# Fitting a nanobody to a (2Fe-2S) ferredoxin

How does a binder cover a surface where acidic side chains sit beside greasy ones? Burying nonpolar atoms is usually favorable, but a carboxylate pulled out of water needs new hydrogen bonds or a positive charge nearby. This site on a (2Fe-2S) ferredoxin from Alphaproteobacteria mixes both chemistries, mostly on helices and loops.

The target sequence: MIRVLASRWQGSVLVCGKCSKKLGGGFGEKGRTPLAKMLRAVLGLKKGRKAERGVVEVKCLGVCPKNAVVMVDGARPNRWLLVPAGADASEVVATLTER

The starting nanobody: EVQLVESGGGLVQPGGSLRLSCAASGFPFGYYAMSWVRQAPGKGLEWIGRIRSSGTTSYNPSLKSLVTISRDNSKNTLYLQMNSLRAEDTATYYCARLFAILGPNGGYYRFYMDYWGQGTTVTVSS

The predicted pose of the binder on its target:
Amino acid sequence: MIRVLASRWQGSVLVCGKCSKKLGGGFGEKGRTPLAKMLRAVLGLKKGRKAERGVVEVKCLGVCPKNAVVMVDGARPNRWLLVPAGADASEVVATLTER
Amino acid sequence: EVQLVESGGGLVQPGGSLRLSCAASGFPFGYYAMSWVRQAPGKGLEWIGRIRSSGTTSYNPSLKSLVTISRDNSKNTLYLQMNSLRAEDTATYYCARLFAILGPNGGYYRFYMDYWGQGTTVTVSS
Repeated sequence: MIRVLASRWQGSVLVCGKCSKKLGGGFGEKGRTPLAKMLRAVLGLKKGRKAERGVVEVKCLGVCPKNAVVMVDGARPNRWLLVPAGADASEVVATLTER
Repeated sequence: EVQLVESGGGLVQPGGSLRLSCAASGFPFGYYAMSWVRQAPGKGLEWIGRIRSSGTTSYNPSLKSLVTISRDNSKNTLYLQMNSLRAEDTATYYCARLFAILGPNGGYYRFYMDYWGQGTTVTVSS
């Protein structure tokens, strides 16, 4: 029988880890911070199931943009986002709060 | 809570230089773009410039030769260096955090200043 494990997630975001590795992070000072890490800090997210939103770093989404990280907002999974390296946190968060 | 506190204002003679500071707290400063804005007495707000989290700067073209914006993320501090000051530079100077929203056409950002400091006053006078 499939069982339910409760979580506090109100949404999810997938972030390409391969894109982040290729950039050596890509964000923040000197471009050293991975997108997922920046998002968790800015959104004040707790760990695991207790977070308000799940930011999940995945290996590869099959798209390898130059100087950008692929990100998928689980609320709009048919619209993948190419987040350019060096973007400020508010730019990225704006795309997640559009709806 | 987000707080921005400007300092370094005061009286300066024409031709002089001054560096303003903005101490930030309550948010992850190093991930945000920041801006400086000024308001001369009886006038509207005038944008000075912006510095992105990456360190990239953009300036109001009319002020570009007179100002330099920098940041020290280890100290959560934003700076405005001003040179060759004239009486017309007399104003209250504010730092502000930039907040992005998507424009109506998508694919570009409009920037708003969502948190402001109290301002620091610079008077340029003999």

All structures and binding outcomes here are computational predictions, and none has been measured. Residues are numbered sequentially along each chain, without an antibody numbering scheme. Each round mutates the best nanobody so far, called the parent. Residues belong to the nanobody unless marked as the target's.

Round 1. Y31S+Y109E replaces two tyrosines. In CDR1, Y31 lies against target G28, T33, M38, A41 and V42 and shares a backbone hydrogen bond with target A89. In CDR3, Y109 touches target E91 and T95, bonding to the former's backbone. The result is a large predicted loss, with no reliable model of the complex. Serine probably leaves a nonpolar patch uncovered, while glutamate brings acid toward acid.

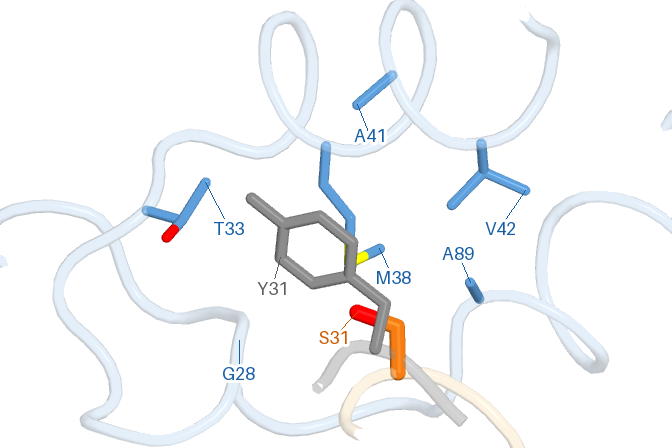
Y31S beside target M38, A41 and V42, with the old side chain gray, the new one orange and target residues blue. These views use one predicted model apiece and draw its polar contacts as dashes; the discussion ignores those that don't recur across predictions.

Round 2. F99P+L102T+Y109F+F111Y reworks CDR3, where F99 grazes target S90, L102 rests on target T95 and E98, and Y109 and F111 meet target E91. Predicted affinity falls. P99 makes a backbone hydrogen bond to target S90, but T102 only skims target A94, F109 lacks the tyrosine's hydrogen bond, and Y111 finds no lasting partner. The loop seems to give up more than it gains.

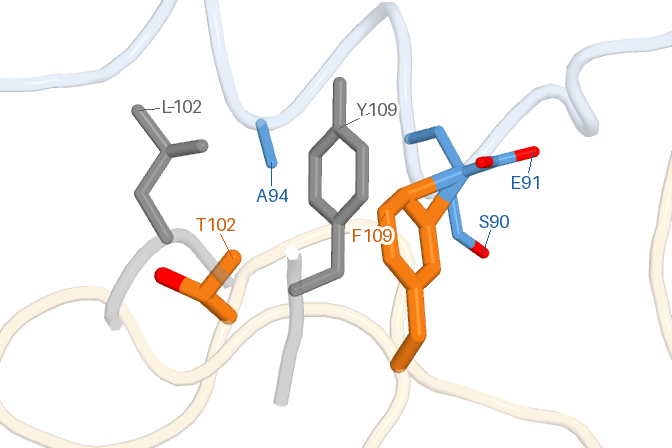
Y109F+L102T near target S90, E91 and A94, with the old binder overlaid on the new pose.

Round 3. G55L+F111Y changes a CDR2 glycine with no stable contact and the phenylalanine lying against target E91. The design ranks higher and becomes the parent. Y111 keeps the packing and adds a hydrogen bond to target E91, while target E29 gains contact with L55 and a hydrogen bond from framework residue N73. Either mutation could be responsible. Since Y111 makes no such bond in round 2, its role probably depends on the surrounding loop.

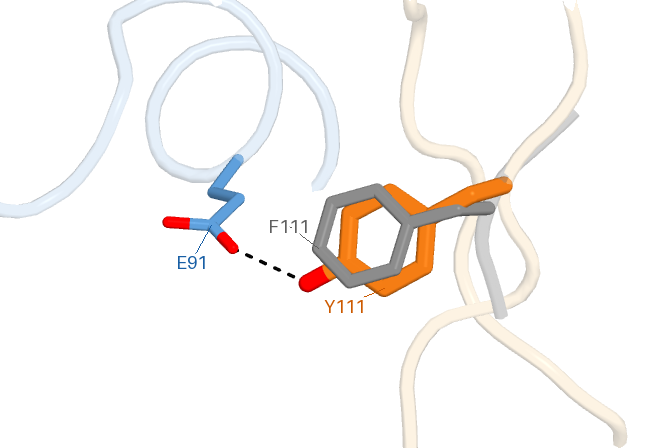
F111Y beside target E91.

Round 4. A100L+G106R enlarges two small CDR3 residues. A100 nestles against target S90 and E91, its backbone bonding to that serine, while G106 has no regular partner. Predicted affinity falls sharply. L100 retains the backbone bond and R106 brushes target E98, but Y109 and Y111 both lose their hydrogen bonds to target E91. The added bulk may push the loop out of place.

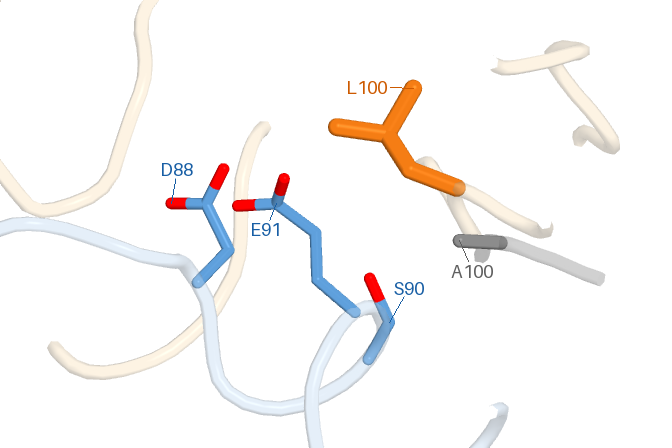
A100L with target D88, S90 and E91.

Round 5. S54P+Y111G alters a CDR2 serine touching target G86 and the tyrosine bonded to target E91. This pair ranks lower than the parent. P54 still meets target G86, but G111 loses contact, and Y109 no longer bonds to the backbone of target E91. New contacts form elsewhere, including Y32 against target A89, but apparently do not make up for these losses.

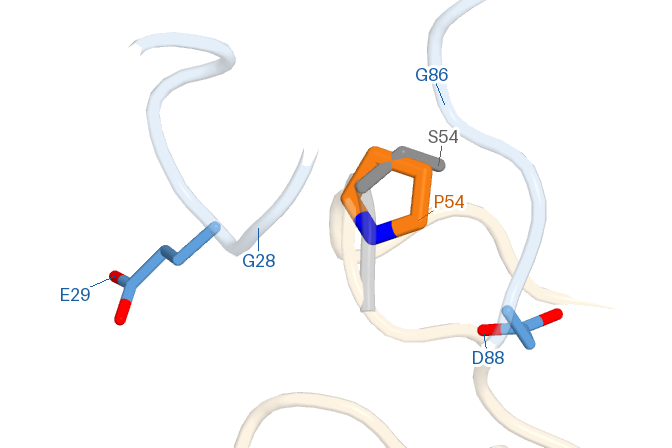
S54P near target G28, E29, G86 and D88.

Round 6. S53H+Y111H puts histidine opposite two acids. In CDR2, S53 hydrogen-bonds to target D88 through both backbone and side chain, while Y111 bonds to target E91. A large predicted loss follows. H53 keeps the bonds to target D88 and also reaches target G28 and G86, whereas H111 hardly meets target E91. The weakened contact at 111 is a plausible cause, though a cost from the bulkier residue at 53 cannot be excluded.

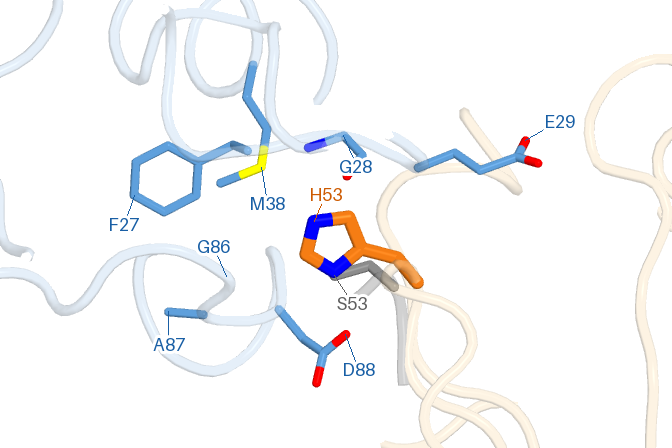
S53H among target G28, G86, A87 and D88.

Round 7. Y31L+S54L substitutes leucine for the ring covering target M38, A41 and V42 and for the serine beside target G86. The design ranks far lower, and its placement on the target is uncertain. Leucine is nonpolar, but it may be a poor substitute for a broad, flat ring. S54L could also contribute.

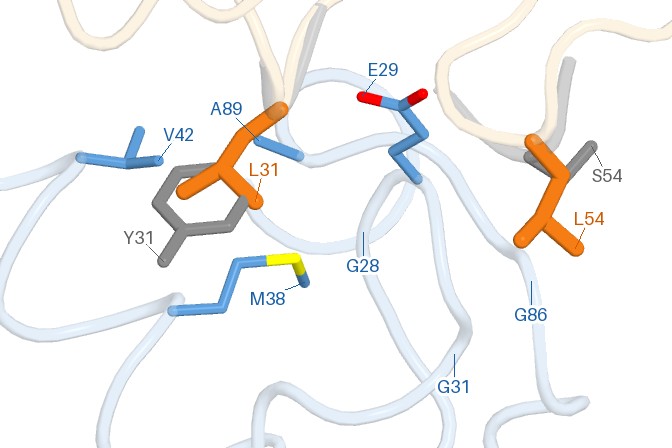
Y31L+S54L with target M38, V42, G86 and A89.

Round 8. G30N+Y31R+S54R+A100S spans all three CDRs. G30 has no consistent contact, Y31 covers the patch around target M38, S54 touches target G86, and A100 sits against target S90 and E91. Predicted affinity drops steeply, and no trustworthy binding arrangement emerges. Placing a charged arginine on the nonpolar patch is one likely problem among several.

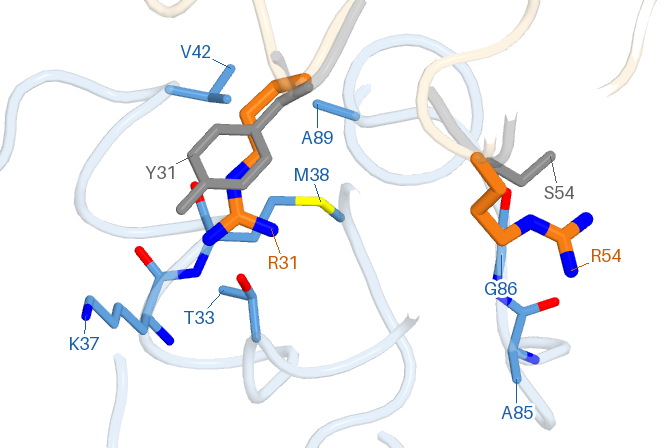
Y31R+S54R near target K37, M38, V42 and G86, with the variant overlaid on the parent's pose.

Round 9. S53Y+A100S+L102E+Y109H changes the serine bonded to target D88 and three CDR3 residues lying along target S90, E91, A94, T95 and E98. The predicted loss is large, and the complex is too uncertain for its contacts to be read. Tyrosine may crowd position 53, and glutamate at 102 may be repelled by the target's acids.

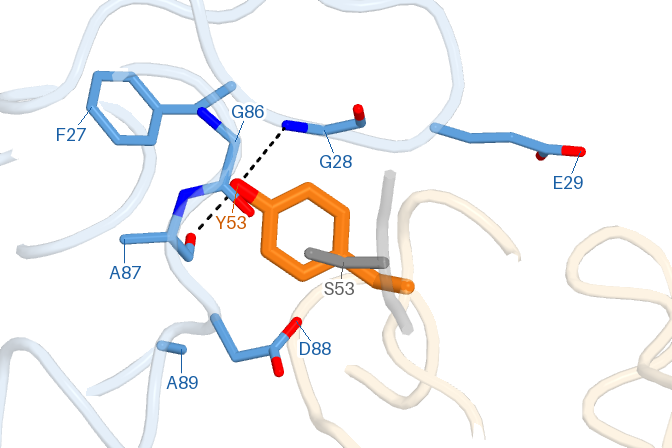
S53Y near target F27, G28, G86 and D88.

Round 10. A33G+F99G removes two side chains: A33 in CDR1 just reaches target D88, and F99 leans on target S90. Predicted affinity rises, making this the new parent. Both glycines contact the target only faintly, but Y32 now meets target A89, and the backbone bond to target S90 shifts from A100 to L98. Extra room or flexibility may let the loops settle better, although the contacts alone do not explain the gain.

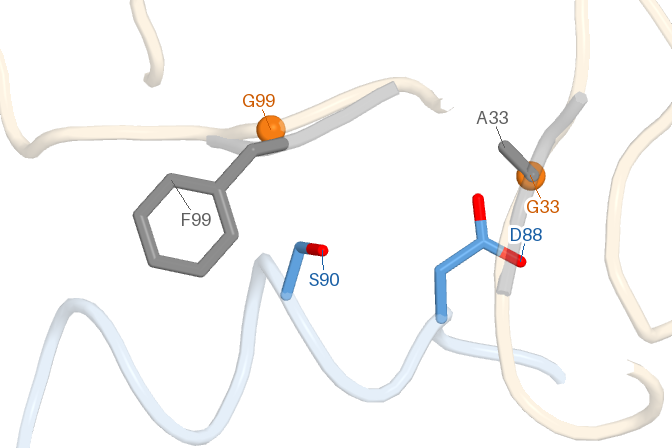
A33G+F99G beside target D88 and S90.

Round 11. S53G+S54T+L55V+G99I changes the CDR2 stretch facing target D88, G86 and E29, plus the glycine grazing target S90. The variant ranks far below the parent. T54, V55 and I99 all make contact, but G53 holds target D88 by its backbone alone, and the contacts that Y32 and L98 gain in round 10 disappear. Losing the serine hydroxyl and refilling position 99 may both be costly.

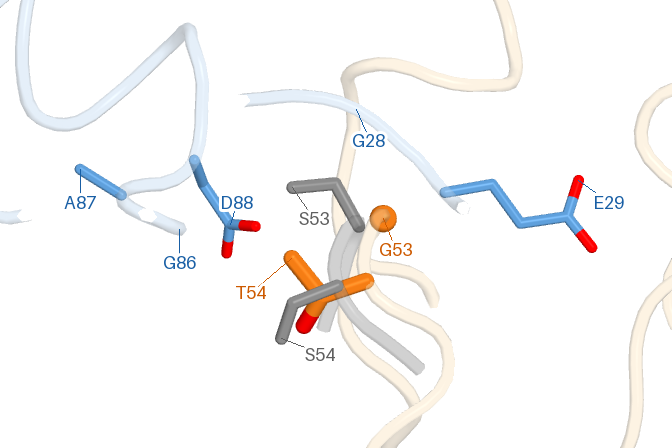
S53G+S54T with target E29, G86 and D88.

Round 12. Y31H+L98F swaps the tyrosine on target G28, T33, M38 and V42 and the leucine whose backbone bonds to target S90. Predicted affinity falls a long way. Yet H31 keeps everything except the contact with target G28, and F98 keeps its bond, so the contacts offer little explanation. A smaller, more polar ring may cover the patch less well, or phenylalanine may fit poorly at the base of CDR3.

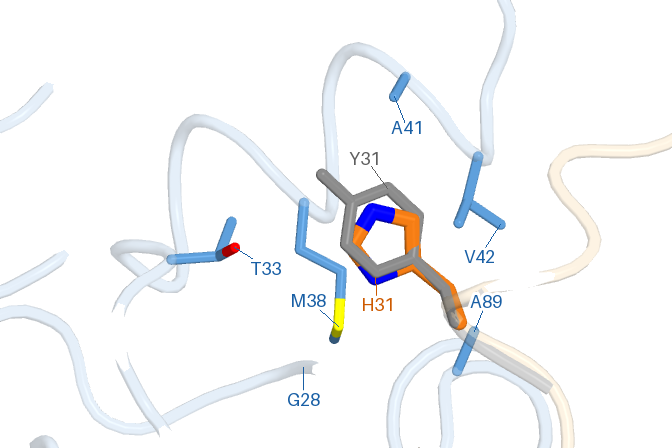
Y31H among target G28, T33, M38 and V42.

Round 13. S54L+Y109R replaces a serine lightly touching target G28 and G86 and the tyrosine spread over target E91, A94 and T95. The outcome is a predicted loss. L54 rests on target G86, and R109 forms a salt bridge with target E91 but gives up the bond to its backbone and the neighboring contacts. A surface charge pair competes with water and may not repay that trade.

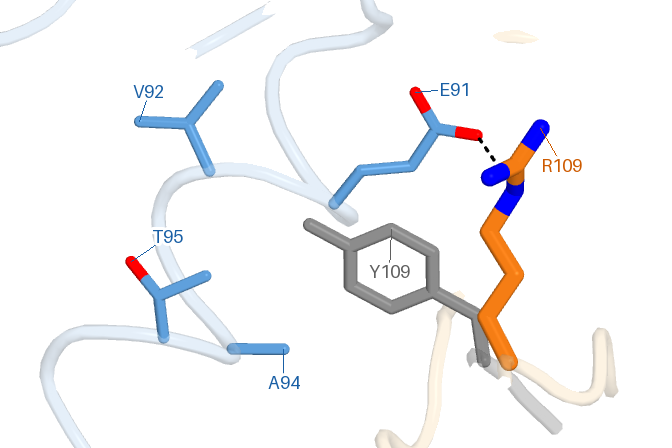
Y109R beside target E91, A94 and T95.

Round 14. G30Y+S53Q+I101M+Y111F changes the unengaged G30, an isoleucine skimming target A94, and the hydroxyl-bearing partners of target D88 and E91. It ranks lower. Y30 reaches target G28 and E29, Q53 bonds to the backbone of target G28 and A87, and M101 stays marginal. However, the side-chain bonds from 53 and 111 to the acids vanish, and L55 and N73 release target E29. The new contacts seem worth less than the old ones.

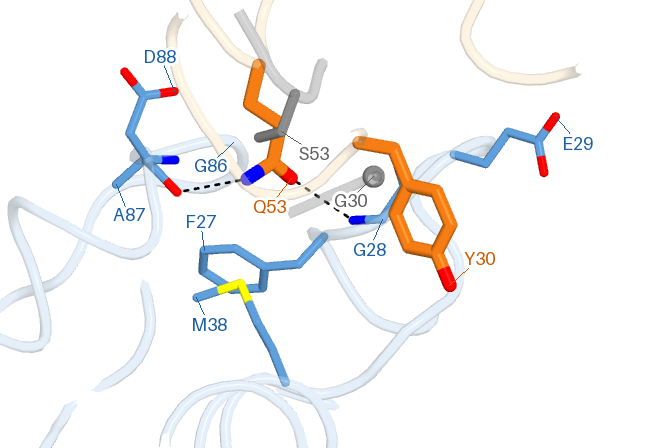
G30Y+S53Q near target G28, E29, A87 and D88.

Round 15. G33E+S53M changes two neighbors of target D88, a glycine that scarcely reaches it and the serine bonded to it. Predicted affinity drops sharply. E33 puts a negative charge close to that aspartate, while M53 lies against target F27, G28, G86 and D88 without hydrogen bonding. The acid probably suffers twice, losing a donor and acquiring a repulsive neighbor.

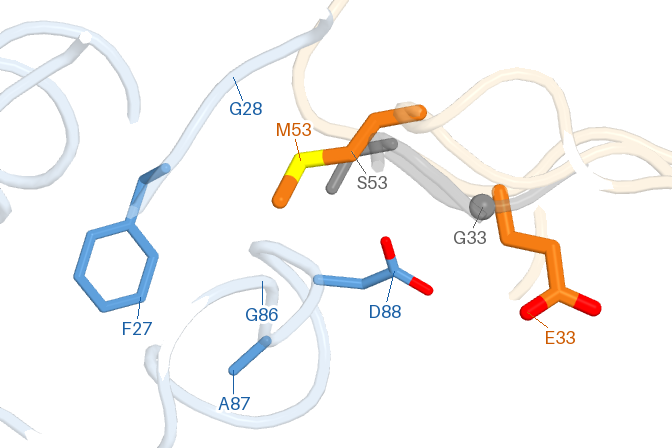
G33E+S53M with target F27, G28, G86 and D88.

Round 16. L98I+L102Y+G106Y+Y109L redistributes the rings in CDR3. L98 bonds through its backbone to target S90, L102 touches target A94 and T95, G106 is free, and Y109 bonds to the backbone of target E91. This brings a predicted gain and a new parent. I98 preserves its bond, and Y102 keeps the leucine's contacts while taking over the bond to target E91, which L109 only brushes. Y106 reaches target L81 and T95, bonding to the latter's backbone. The wider footprint probably helps, though no single mutation can be credited.

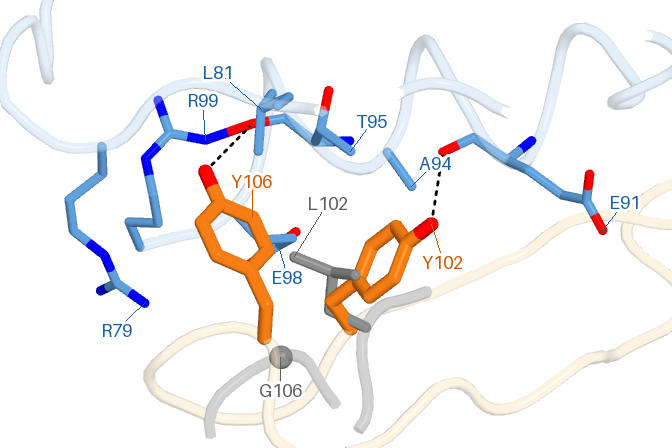
L102Y+G106Y along target L81, E91, A94 and T95.

Round 17. Y31I+S53K replaces the tyrosine on the patch around target M38 and the serine holding target D88. The design ranks far lower, with no dependable model of the bound state. Lysine's charge complements an acid, but its length may not suit this spot, and branched isoleucine may not reproduce the ring's coverage.

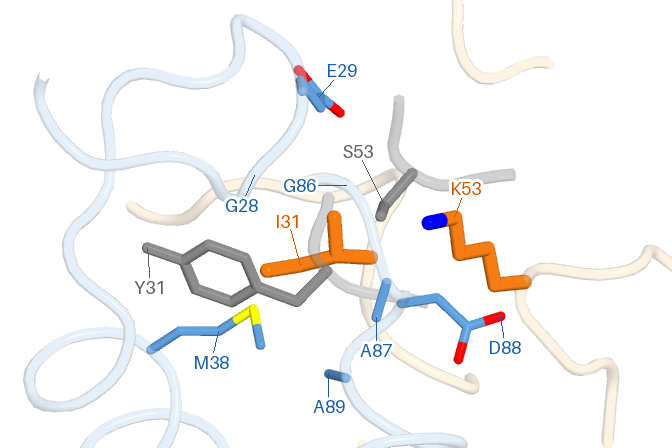
Y31I+S53K near target G28, M38, D88 and A89.

The best design is the one from round 16, with predicted affinity far above that of the starting nanobody and a confidently modelled interface. It carries A33G+G55L+L98I+F99G+L102Y+G106Y+Y109L+F111Y, accumulated in rounds 3, 10 and 16.

The final sequence: EVQLVESGGGLVQPGGSLRLSCAASGFPFGYYGMSWVRQAPGKGLEWIGRIRSSLTTSYNPSLKSLVTISRDNSKNTLYLQMNSLRAEDTATYYCARIGAIYGPNYGYLRYYMDYWGQGTTVTVSS

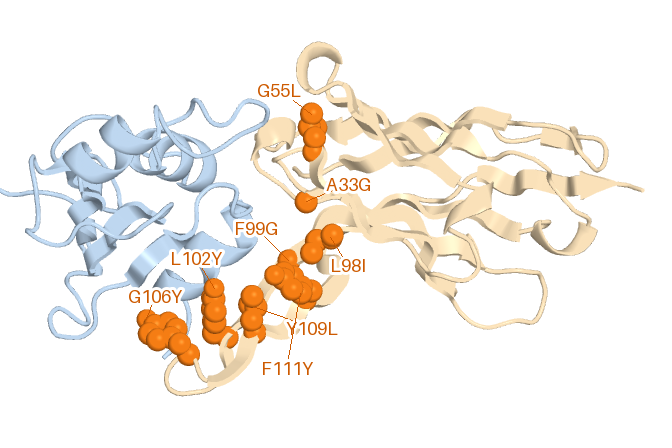
The whole final complex, with the target pale blue, the binder pale orange and side chains that differ from the start as orange spheres.

What does this target want from a binder? Every round combines mutations, so preferences at individual positions remain inferences. The predictions favor keeping tyrosine at 31, over the nonpolar patch of target M38, A41 and V42, and serine at 53, where a small hydroxyl-bearing residue grips target D88. Every design replacing either ranks lower. R52 is never varied, but supplies modelled salt bridges to target D88 and E91.

In CDR3, the predictions favor tyrosines that both pack and donate a hydrogen bond: Y111 at target E91, Y106 at target T95, and either Y102 or Y109 at the backbone of target E91. They also lean toward glycine at 33 and 99, alanine at 100, serine at 54, and leucine at 55 against target E29. They argue against placing acids near the target's acids, enlarging those small residues, and giving up hydrogen bonds to target D88 or E91 merely to add contact elsewhere.